A protein surface built largely from β-strands poses a mixed chemical problem: a binder has to cover nonpolar side chains while accommodating the charges and backbone polar groups that lie among them. The surface in this case belonged to a DUF1918 domain-containing protein from Arthrobacter, and the binder was a nanobody (VHH). All structures and binding outcomes described here were computed, and none was measured.

Target sequence: MPSASTSPCRTNAPARRVRHISSIHRGDYVEARSGDHVYYRGEVRDTAPGLATLWLNDEESGMHTAVSTEDFTIWRTQR

Starting nanobody: QVQLVESGGGLVQAGGSLRLSCAASGFTFDIILSGWYRQAPGKQRELVAAIDRGGIADYGDSVKGRFTISRGNAKNTVYLQMNSLSVEDTAVYYCARIVKPRPPGGVPLTYNYWGQGTQVTVSS

Predicted complex (target, then binder):
């Protein structure tokens, strides 16, 4: 509701930085961050480590979204 | 207006081959990744193959060694050669292109564009 100026923002869940995309598996729950901002969050559907890319089901949009690990840091988290 | 048009689907017997094509038009930003996905009835869409601007390809585990992704000379067309097909390859196959707009000083966002899909049916 836009009149609620104190509407909760999505909080950062406890998360661990993943430095190597090869350690991410289908079903893992991740955030894609740039700086302190979370741009994508969701369940990993596919990875292509040789292409520096993963795909997740983004919670906010509901879309199967490609995320470049050259542009974002990836953080494993809980659902 | 961005358009992706898949072609080459159809009915094929198990053990056979098909070649899918995806023609792209209307893109004003560089396509950084192109790929093929598939969705069988009742299942979620899954990655089949992807190829970057440099020609480096990656594949889903179930198709590795049987399928090959490639680009045409003009780079506006992407192909999927599918060999040794089985009934489990039956699905709608979608072409996808990933672009990265280049705003100065902005966060580098990526956008996914999808075609309408082409049916591949493998009979036993």
């Amino acid at each position: 509701m836009p009149s609620a100026s104190t509407s909760p923002c999505r909080t950062n869940a406890p998360a661990r930085r993943v430095r190597h995309i090869s350690s991410i598996h289908r079903g893992d729950y991740v955030e894609a961050r740039s700086g302190d901002h979370v741009y994508y969050r969701g369940e990993v559907r596919d990875t292509a480590p040789g292409l520096a890319t993963l795909w997740l089901n983004d919670e906010e949009s509901g879309m199967h979204t490609a995320v470049s690990t050259e542009d974002f840091t990836i953080w494993r988290t809980q659902r | 207006q961005v358009q992706l048009v898949e072609s080459g689907g159809g009915l094929v017997q198990a053990g056979g081959s098909l070649r899918l094509s995806c023609a792209a038009s209307g893109f004003t930003f560089d396509i950084i990744l192109s790929g093929w996905y598939r969705q069988a009835p009742g299942k979620q869409r899954e990655l089949v193959a992807a190829i970057d601007r440099g020609g480096i390809a990656d594949y889903g585990d179930s198709v590795k060694g049987r399928f090959t992704i490639s680009r045409g000379n003009a780079k506006n067309t992407v192909y999927l050669q599918m060999n040794s097909l089985s009934v489990e390859d039956t699905a709608v196959y979608y072409c996808a292109r990933i672009v990265k707009p280049r705003p100065p000083g902005g966060v580098p966002l990526t956008y996914n564009y999808w075609g309408q899909g082409t049916q591949v049916t493998v009979s036993s």

Residues are numbered sequentially along each chain, with no antibody numbering scheme. Every substitution was made in the nanobody, and each design was compared with its parent, the best design up to that point. The first parent was the starting nanobody, which could not be placed reliably on the target.

The first design, Leu33Phe in CDR1, was expected to be a weaker binder than the parent. An aromatic ring replaced a branched aliphatic side chain, but neither version had a dependable binding mode, so contacts could not explain the difference.

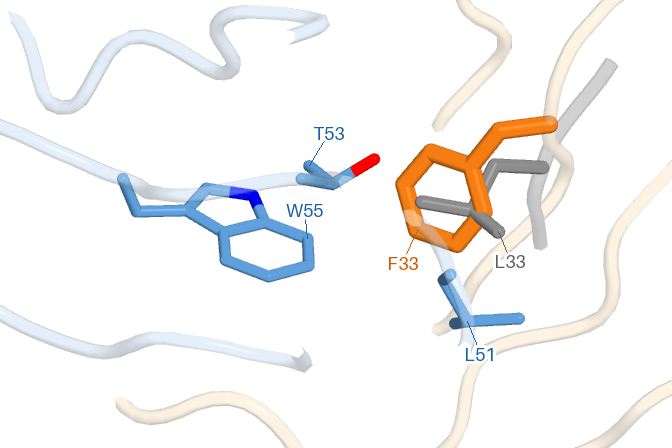
Leu33Phe is shown with the old side chain in gray, the new one in orange, and target Leu51, Thr53 and Trp55 in blue. In every panel, a dashed line is a polar contact in that particular model; the description keeps to bonds found in a majority of the models.

With Leu33Pro at the same position, predicted affinity was lower. Proline removes a backbone NH and restricts the chain, which may have been unfavorable in CDR1, although the placement remained too uncertain to tell.

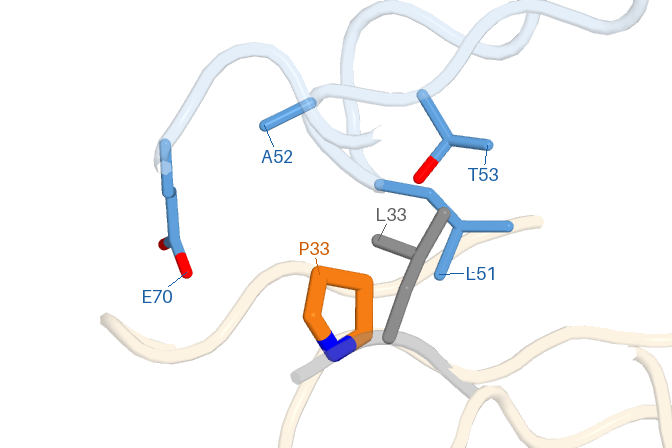
Leu33Pro, with the parent laid onto the new pose, beside target Leu51, Ala52, Thr53 and Glu70.

Ala50Tyr/Ile98Met/Thr110Met, one substitution in CDR2 and two in CDR3, was expected to reduce affinity. The added ring and the flexible methionines produced no well-defined complex, and their separate effects were unknown.

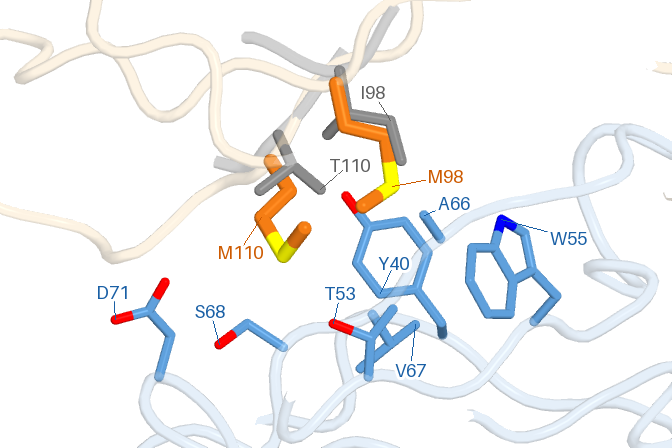
Thr110Met and Ile98Met with target residues including Tyr40, Trp55, Ala66 and Asp71.

Ile98Val/Thr110Ser/Asn112His, all in CDR3, was expected to be a stronger binder and became the parent. A defined interface now appeared. Binder Val98 rested against target Ala66, and Ser110 hydrogen-bonded to the backbone of that same strand residue. Binder His112 formed a hydrogen bond with target Trp55 and lay against target His64. The smaller side chains may have let the loop approach the strand while histidine supplied a polar anchor, but no single substitution could be credited.

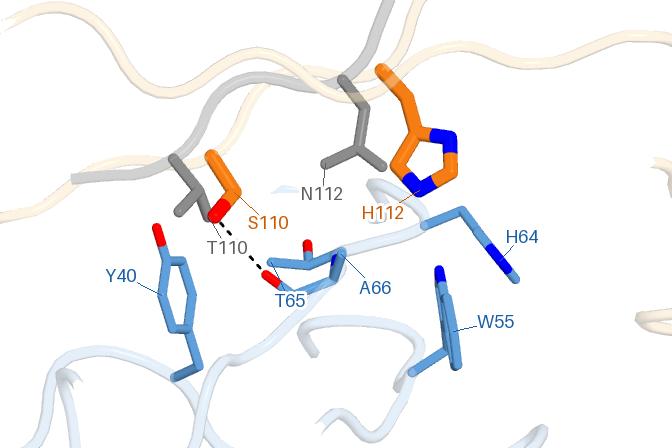
Asn112His and Thr110Ser with target Tyr40, Trp55, His64, Thr65 and Ala66.

For His112Tyr, predicted affinity was lower than for the new parent. The histidine had engaged target Trp55 and His64, whereas the tyrosine version had no reliable placement. Tyrosine can hydrogen-bond too, but its hydroxyl sits at the end of a larger ring and probably could not take the place of an imidazole nitrogen.

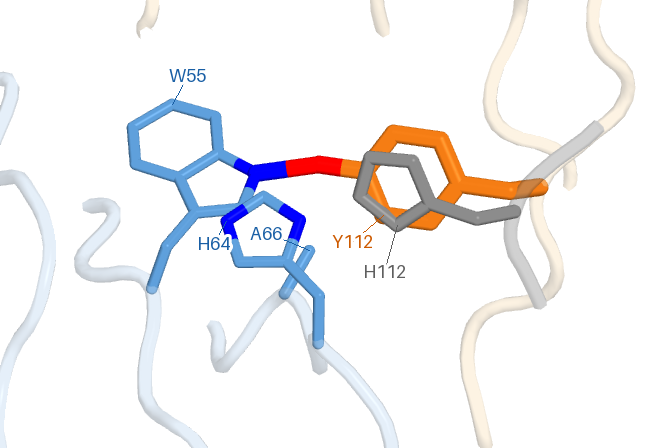
His112Tyr with target Trp55, His64 and Ala66.

Leu33Gln/Asp58Gln/His112Trp changed all three CDRs and was expected to reduce affinity greatly. In the parent, Leu33 lay against target Thr53 and Trp55. Binder Asp58 touched target Ala48 and Leu51 and hydrogen-bonded to the backbone of Gly50, in a short target helix. With these residues and the histidine beside Trp55 all replaced, the binding mode became uncertain, and any of the three changes could have been responsible.

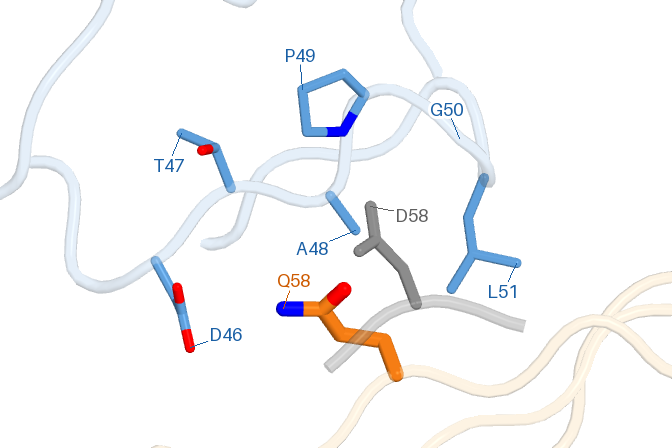
Asp58Gln with the target stretch from Asp46 to Leu51.

The design Ala57Lys/Val107Phe/His112Leu was expected to be a weaker binder. Ala57 in CDR2 had only grazed target Leu51, while Val107 in CDR3 had leaned on target Tyr39. Leucine cannot reproduce the histidine's side-chain hydrogen bond to target Trp55, which offered one explanation, but the variant gave no trustworthy complex in which to examine it.

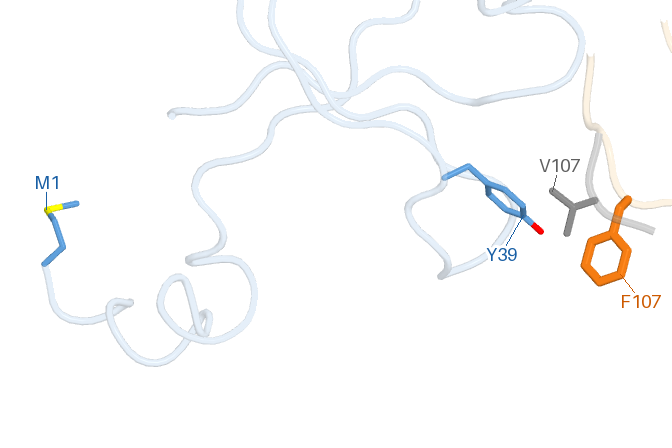
Val107Phe with target Met1 and Tyr39.

Val107Pro alone was expected to enhance affinity, and it was carried forward. Proline lay against target Tyr39, as valine had, so the gain did not come from an evident new partner. A proline ring sits well on aromatic side chains and limits backbone motion, and it may have held CDR3 in a shape suited to this surface.

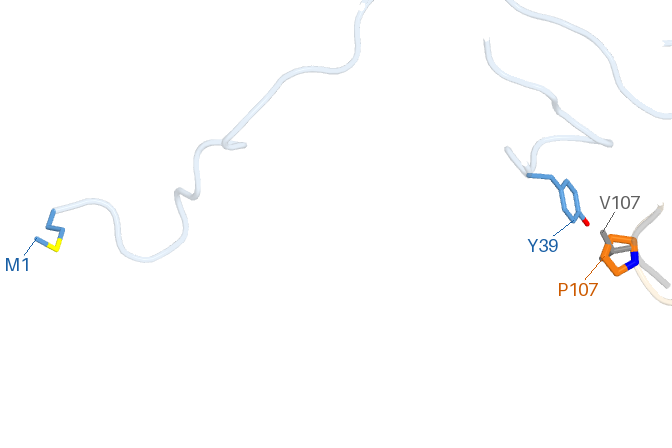
Val107Pro with target Met1 and Tyr39.

Ile51Leu/Lys100Tyr/Ser110Gly gave a much lower predicted affinity. Binder Ile51 in CDR2 had been marginal to the interface, but Lys100 in CDR3 had formed a salt bridge with Asp71 in a target loop, and Ser110 had bonded to the target backbone at Ala66. The variant could not be positioned with confidence. Loss of the positive charge and the extra flexibility of glycine were both plausible causes.

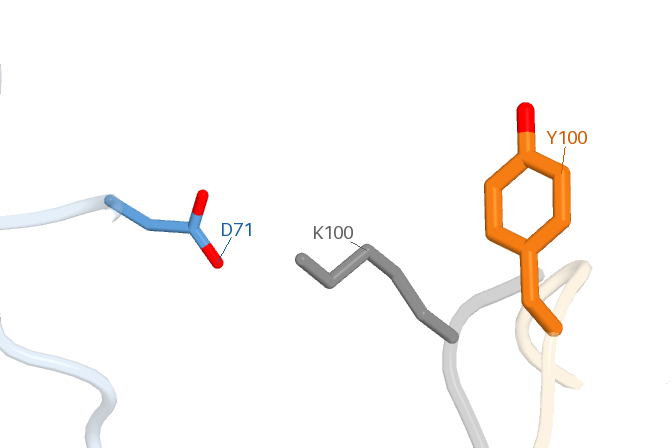
Lys100Tyr, with the variant laid onto the parent's pose, beside target Asp71.

Asp52Leu/Ile56Thr/Ser110Gly was expected to be a far weaker binder. Asp52 and Ile56 in CDR2 had both contacted Leu51 on the target helix, so this design altered that patch together with the serine next to target Ala66, and no clear binding mode survived. Ser110Gly was shared with the preceding design, which made it a suspect without isolating its effect.

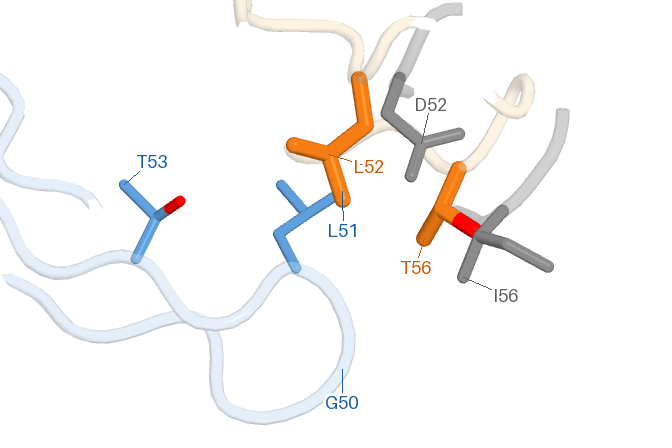
Asp52Leu and Ile56Thr with target Gly50, Leu51 and Thr53.

His112Phe was expected to reduce affinity. In this parent, histidine touched target His64 and Ala66 and hydrogen-bonded to Trp55. Phenylalanine still fitted against Trp55 and His64, but its ring had no polar atom to make the bond. Aromatic packing alone therefore seemed a poor exchange for a well-placed polar group.

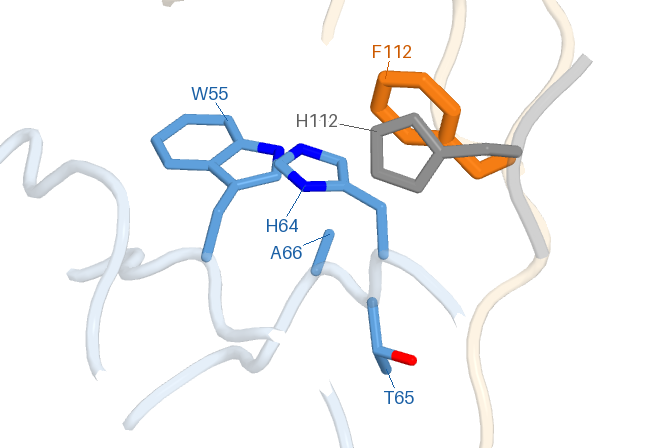
His112Phe with target Trp55, His64, Thr65 and Ala66.

With His112Glu, predicted affinity was much higher, and this design became the parent. Glutamate kept the hydrogen bond to target Trp55 and the packing against His64, and added hydrogen bonds to His64 and the backbone of Ala66. Elsewhere, binder Ala50 came against target Trp55, and binder Leu109 against target Tyr39. Indole, imidazole and backbone NH groups can all donate hydrogen bonds, so a carboxylate on a flexible stem probably matched this cluster better than any of the rings had.

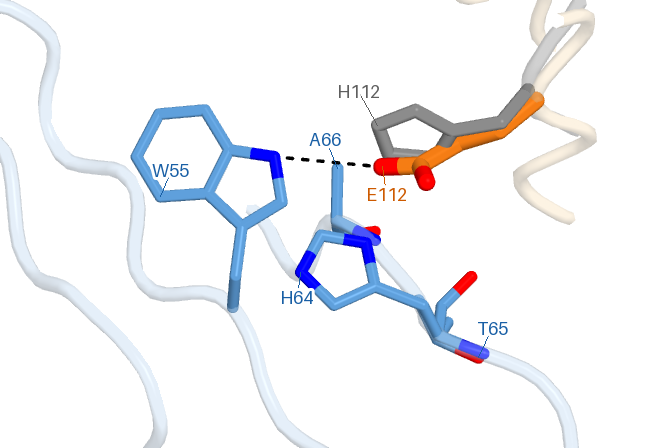
His112Glu with target Trp55, His64, Thr65 and Ala66.

Val98Ala/Pro107Val/Pro108Val, within CDR3, was expected to reduce affinity sharply. Alanine scarcely reached target Ala66, where valine had packed. Pro107 had by now been in contact with target Ser34, Tyr39 and Phe72, and its replacement kept only Tyr39, while Val108 stayed against target Asp71. Binder Glu112 also lost its packing with target His64 and its bond to the Ala66 backbone, suggesting that the changes had unsettled the loop beyond the substituted positions.

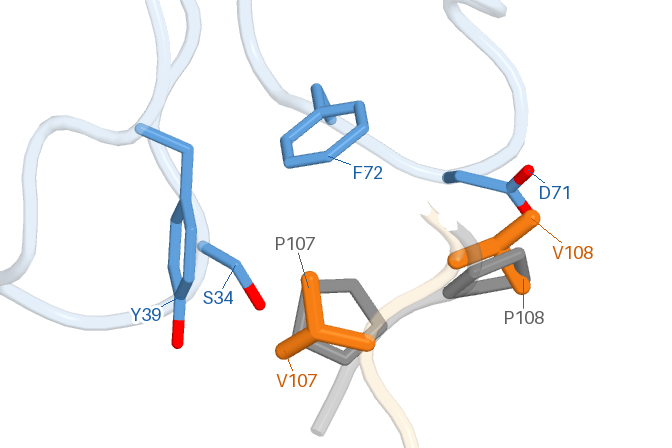
Pro107Val and Pro108Val with target Ser34, Tyr39, Asp71 and Phe72.

Pro108Val by itself was expected to give a weaker binder. Proline had sat against target Asp71, whereas valine only brushed Asp71 and Phe72. Binder Leu109 shifted from target Tyr39 to Tyr40, Ser110 lost its backbone hydrogen bond to Tyr40, and binder Ala50 parted from target Trp55. The proline appeared to help keep its neighbors aligned.

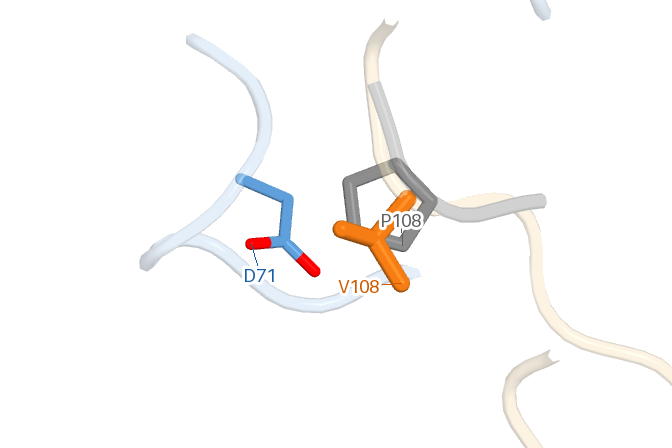
Pro108Val with target Asp71.

For Ala57Met in CDR2, predicted affinity was far lower. Both side chains made only glancing contact with target Leu51, so the local contacts did not explain the size of the drop. Binder Ala50 lost its contact with target Trp55, and Glu112 its bond to the target backbone at Ala66. The longer side chain may have shifted the way the nanobody sat.

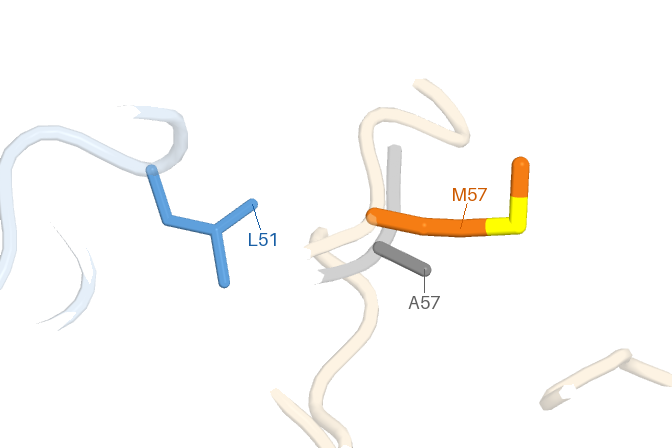
Ala57Met with target Leu51.

Lys100Arg was expected to reduce affinity. The salt bridge with target Asp71 persisted, but binder Pro107 lost contact with target Ser34 and Phe72, while Pro108 picked up Phe72 and Leu109 picked up target Tyr40. Accommodating the broader guanidinium group may have rearranged the loop, so charge alone did not seem to define what suited this position.

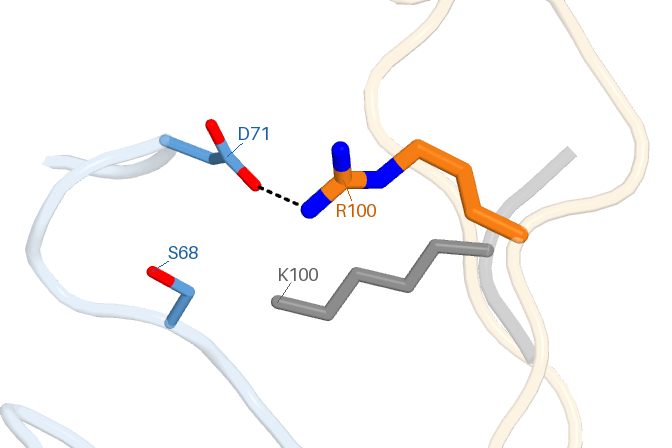
Lys100Arg with target Ser68 and Asp71.

The design Asp58Ser/Pro107Asn/Ser110Thr was expected to be a weaker binder. Ser58 still touched target Leu51, but the contact with Ala48 and the bond to the Gly50 backbone were gone. Asn107 found no consistent partner, and Thr110 kept the bond to target Ala66 but not the one to Tyr40. Binder Pro108 moved onto target Tyr39 and Phe72, and Leu109 onto Tyr40. This apparently did not compensate, particularly as binder Ala50 left target Trp55 and Glu112 lost its His64 packing and Ala66 bond.

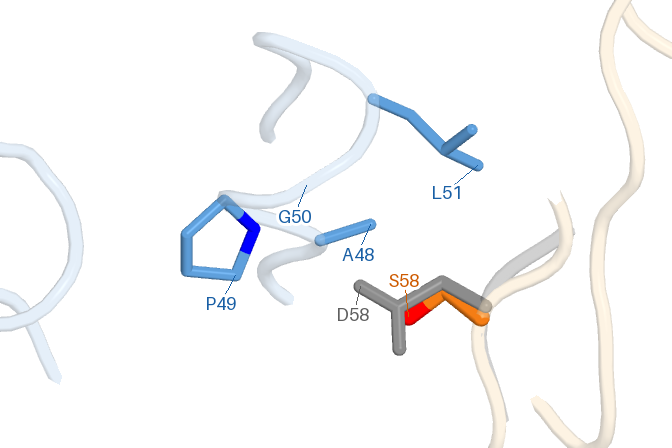
Asp58Ser with target Ala48, Pro49, Gly50 and Leu51.

With Ser110Asp, predicted affinity was much lower. The serine's hydrogen bonds to target Tyr40 and Ala66 disappeared, and the new carboxylate lay close to that of target Asp71. Packing was also lost between binder Ala50, Pro107 and Glu112 and target Trp55, Phe72 and His64, respectively. Repulsion between like charges was a likely cause: an acid here met another acid, whereas at position 112 it met hydrogen-bond donors.

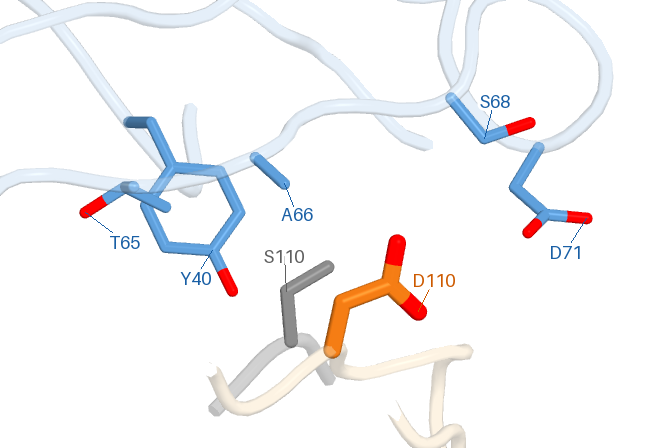
Ser110Asp with target Tyr40, Thr65, Ala66, Ser68 and Asp71.

Ile51Tyr/Lys100His/Glu112Trp was expected to be a much weaker binder. It removed both the lysine paired with target Asp71 and the glutamate bonded to target Trp55, His64 and Ala66, and it enlarged a CDR2 residue that had hardly met the target. No reliable complex was obtained. The loss of those polar anchors was a reasonable explanation, though the substitutions could not be separated.

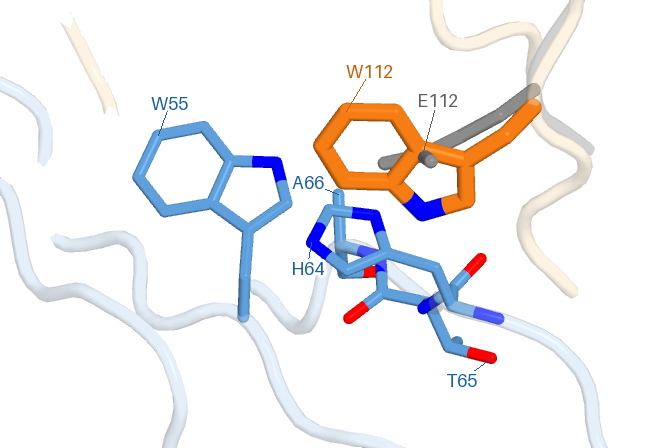
Glu112Trp, with the variant laid onto the parent's pose, beside target Trp55, His64, Thr65 and Ala66.

The best design overall was the one produced by His112Glu, which carried Ile98Val/Val107Pro/Thr110Ser/Asn112Glu relative to the start. Its predicted affinity was far higher than that of the starting nanobody, and its interface was modelled with confidence.

Final nanobody: QVQLVESGGGLVQAGGSLRLSCAASGFTFDIILSGWYRQAPGKQRELVAAIDRGGIADYGDSVKGRFTISRGNAKNTVYLQMNSLSVEDTAVYYCARVVKPRPPGGPPLSYEYWGQGTQVTVSS

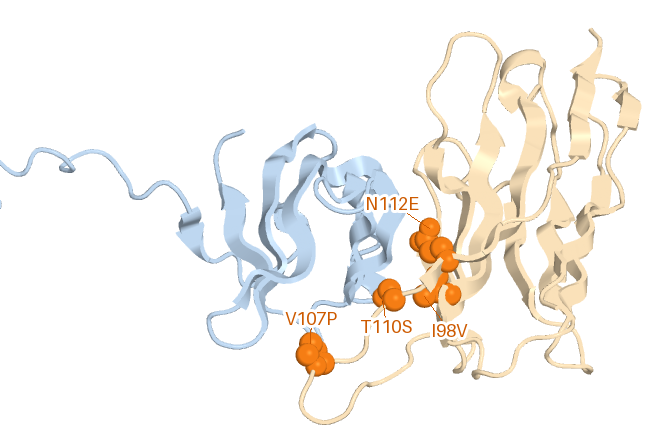
The whole final complex, with the target in pale blue, the nanobody in pale orange and the side chains that differ from the start as orange spheres.

The predictions favored a binder that met target Trp55, His64 and the Ala66 backbone with a hydrogen-bond acceptor, and glutamate at position 112 was the best tried. Binder Leu33, Ala50 and Val98 packed around this patch, along with framework Tyr37, Leu47 and Trp114. Tyr37 also hydrogen-bonded to target Trp55, Gln44 to target Arg45 and the Leu47 backbone to target Asp46, although these framework positions were never varied.

Elsewhere in CDR3, the predictions favored proline at 107 against target Ser34, Tyr39 and Phe72, a second proline at 108, a small neutral serine at 110 bonded to target Tyr40 and Ala66, and lysine at 100 opposite target Asp71. In CDR2, Asp52, Ile56 and Asp58 covered Leu51 on the target helix, though they were changed only in combination with other substitutions. The changes to avoid, on this computed evidence, were large aromatic rings at 112, negative charge at 110, extra bulk such as methionine at 57 or arginine at 100, and replacement of either of those two prolines.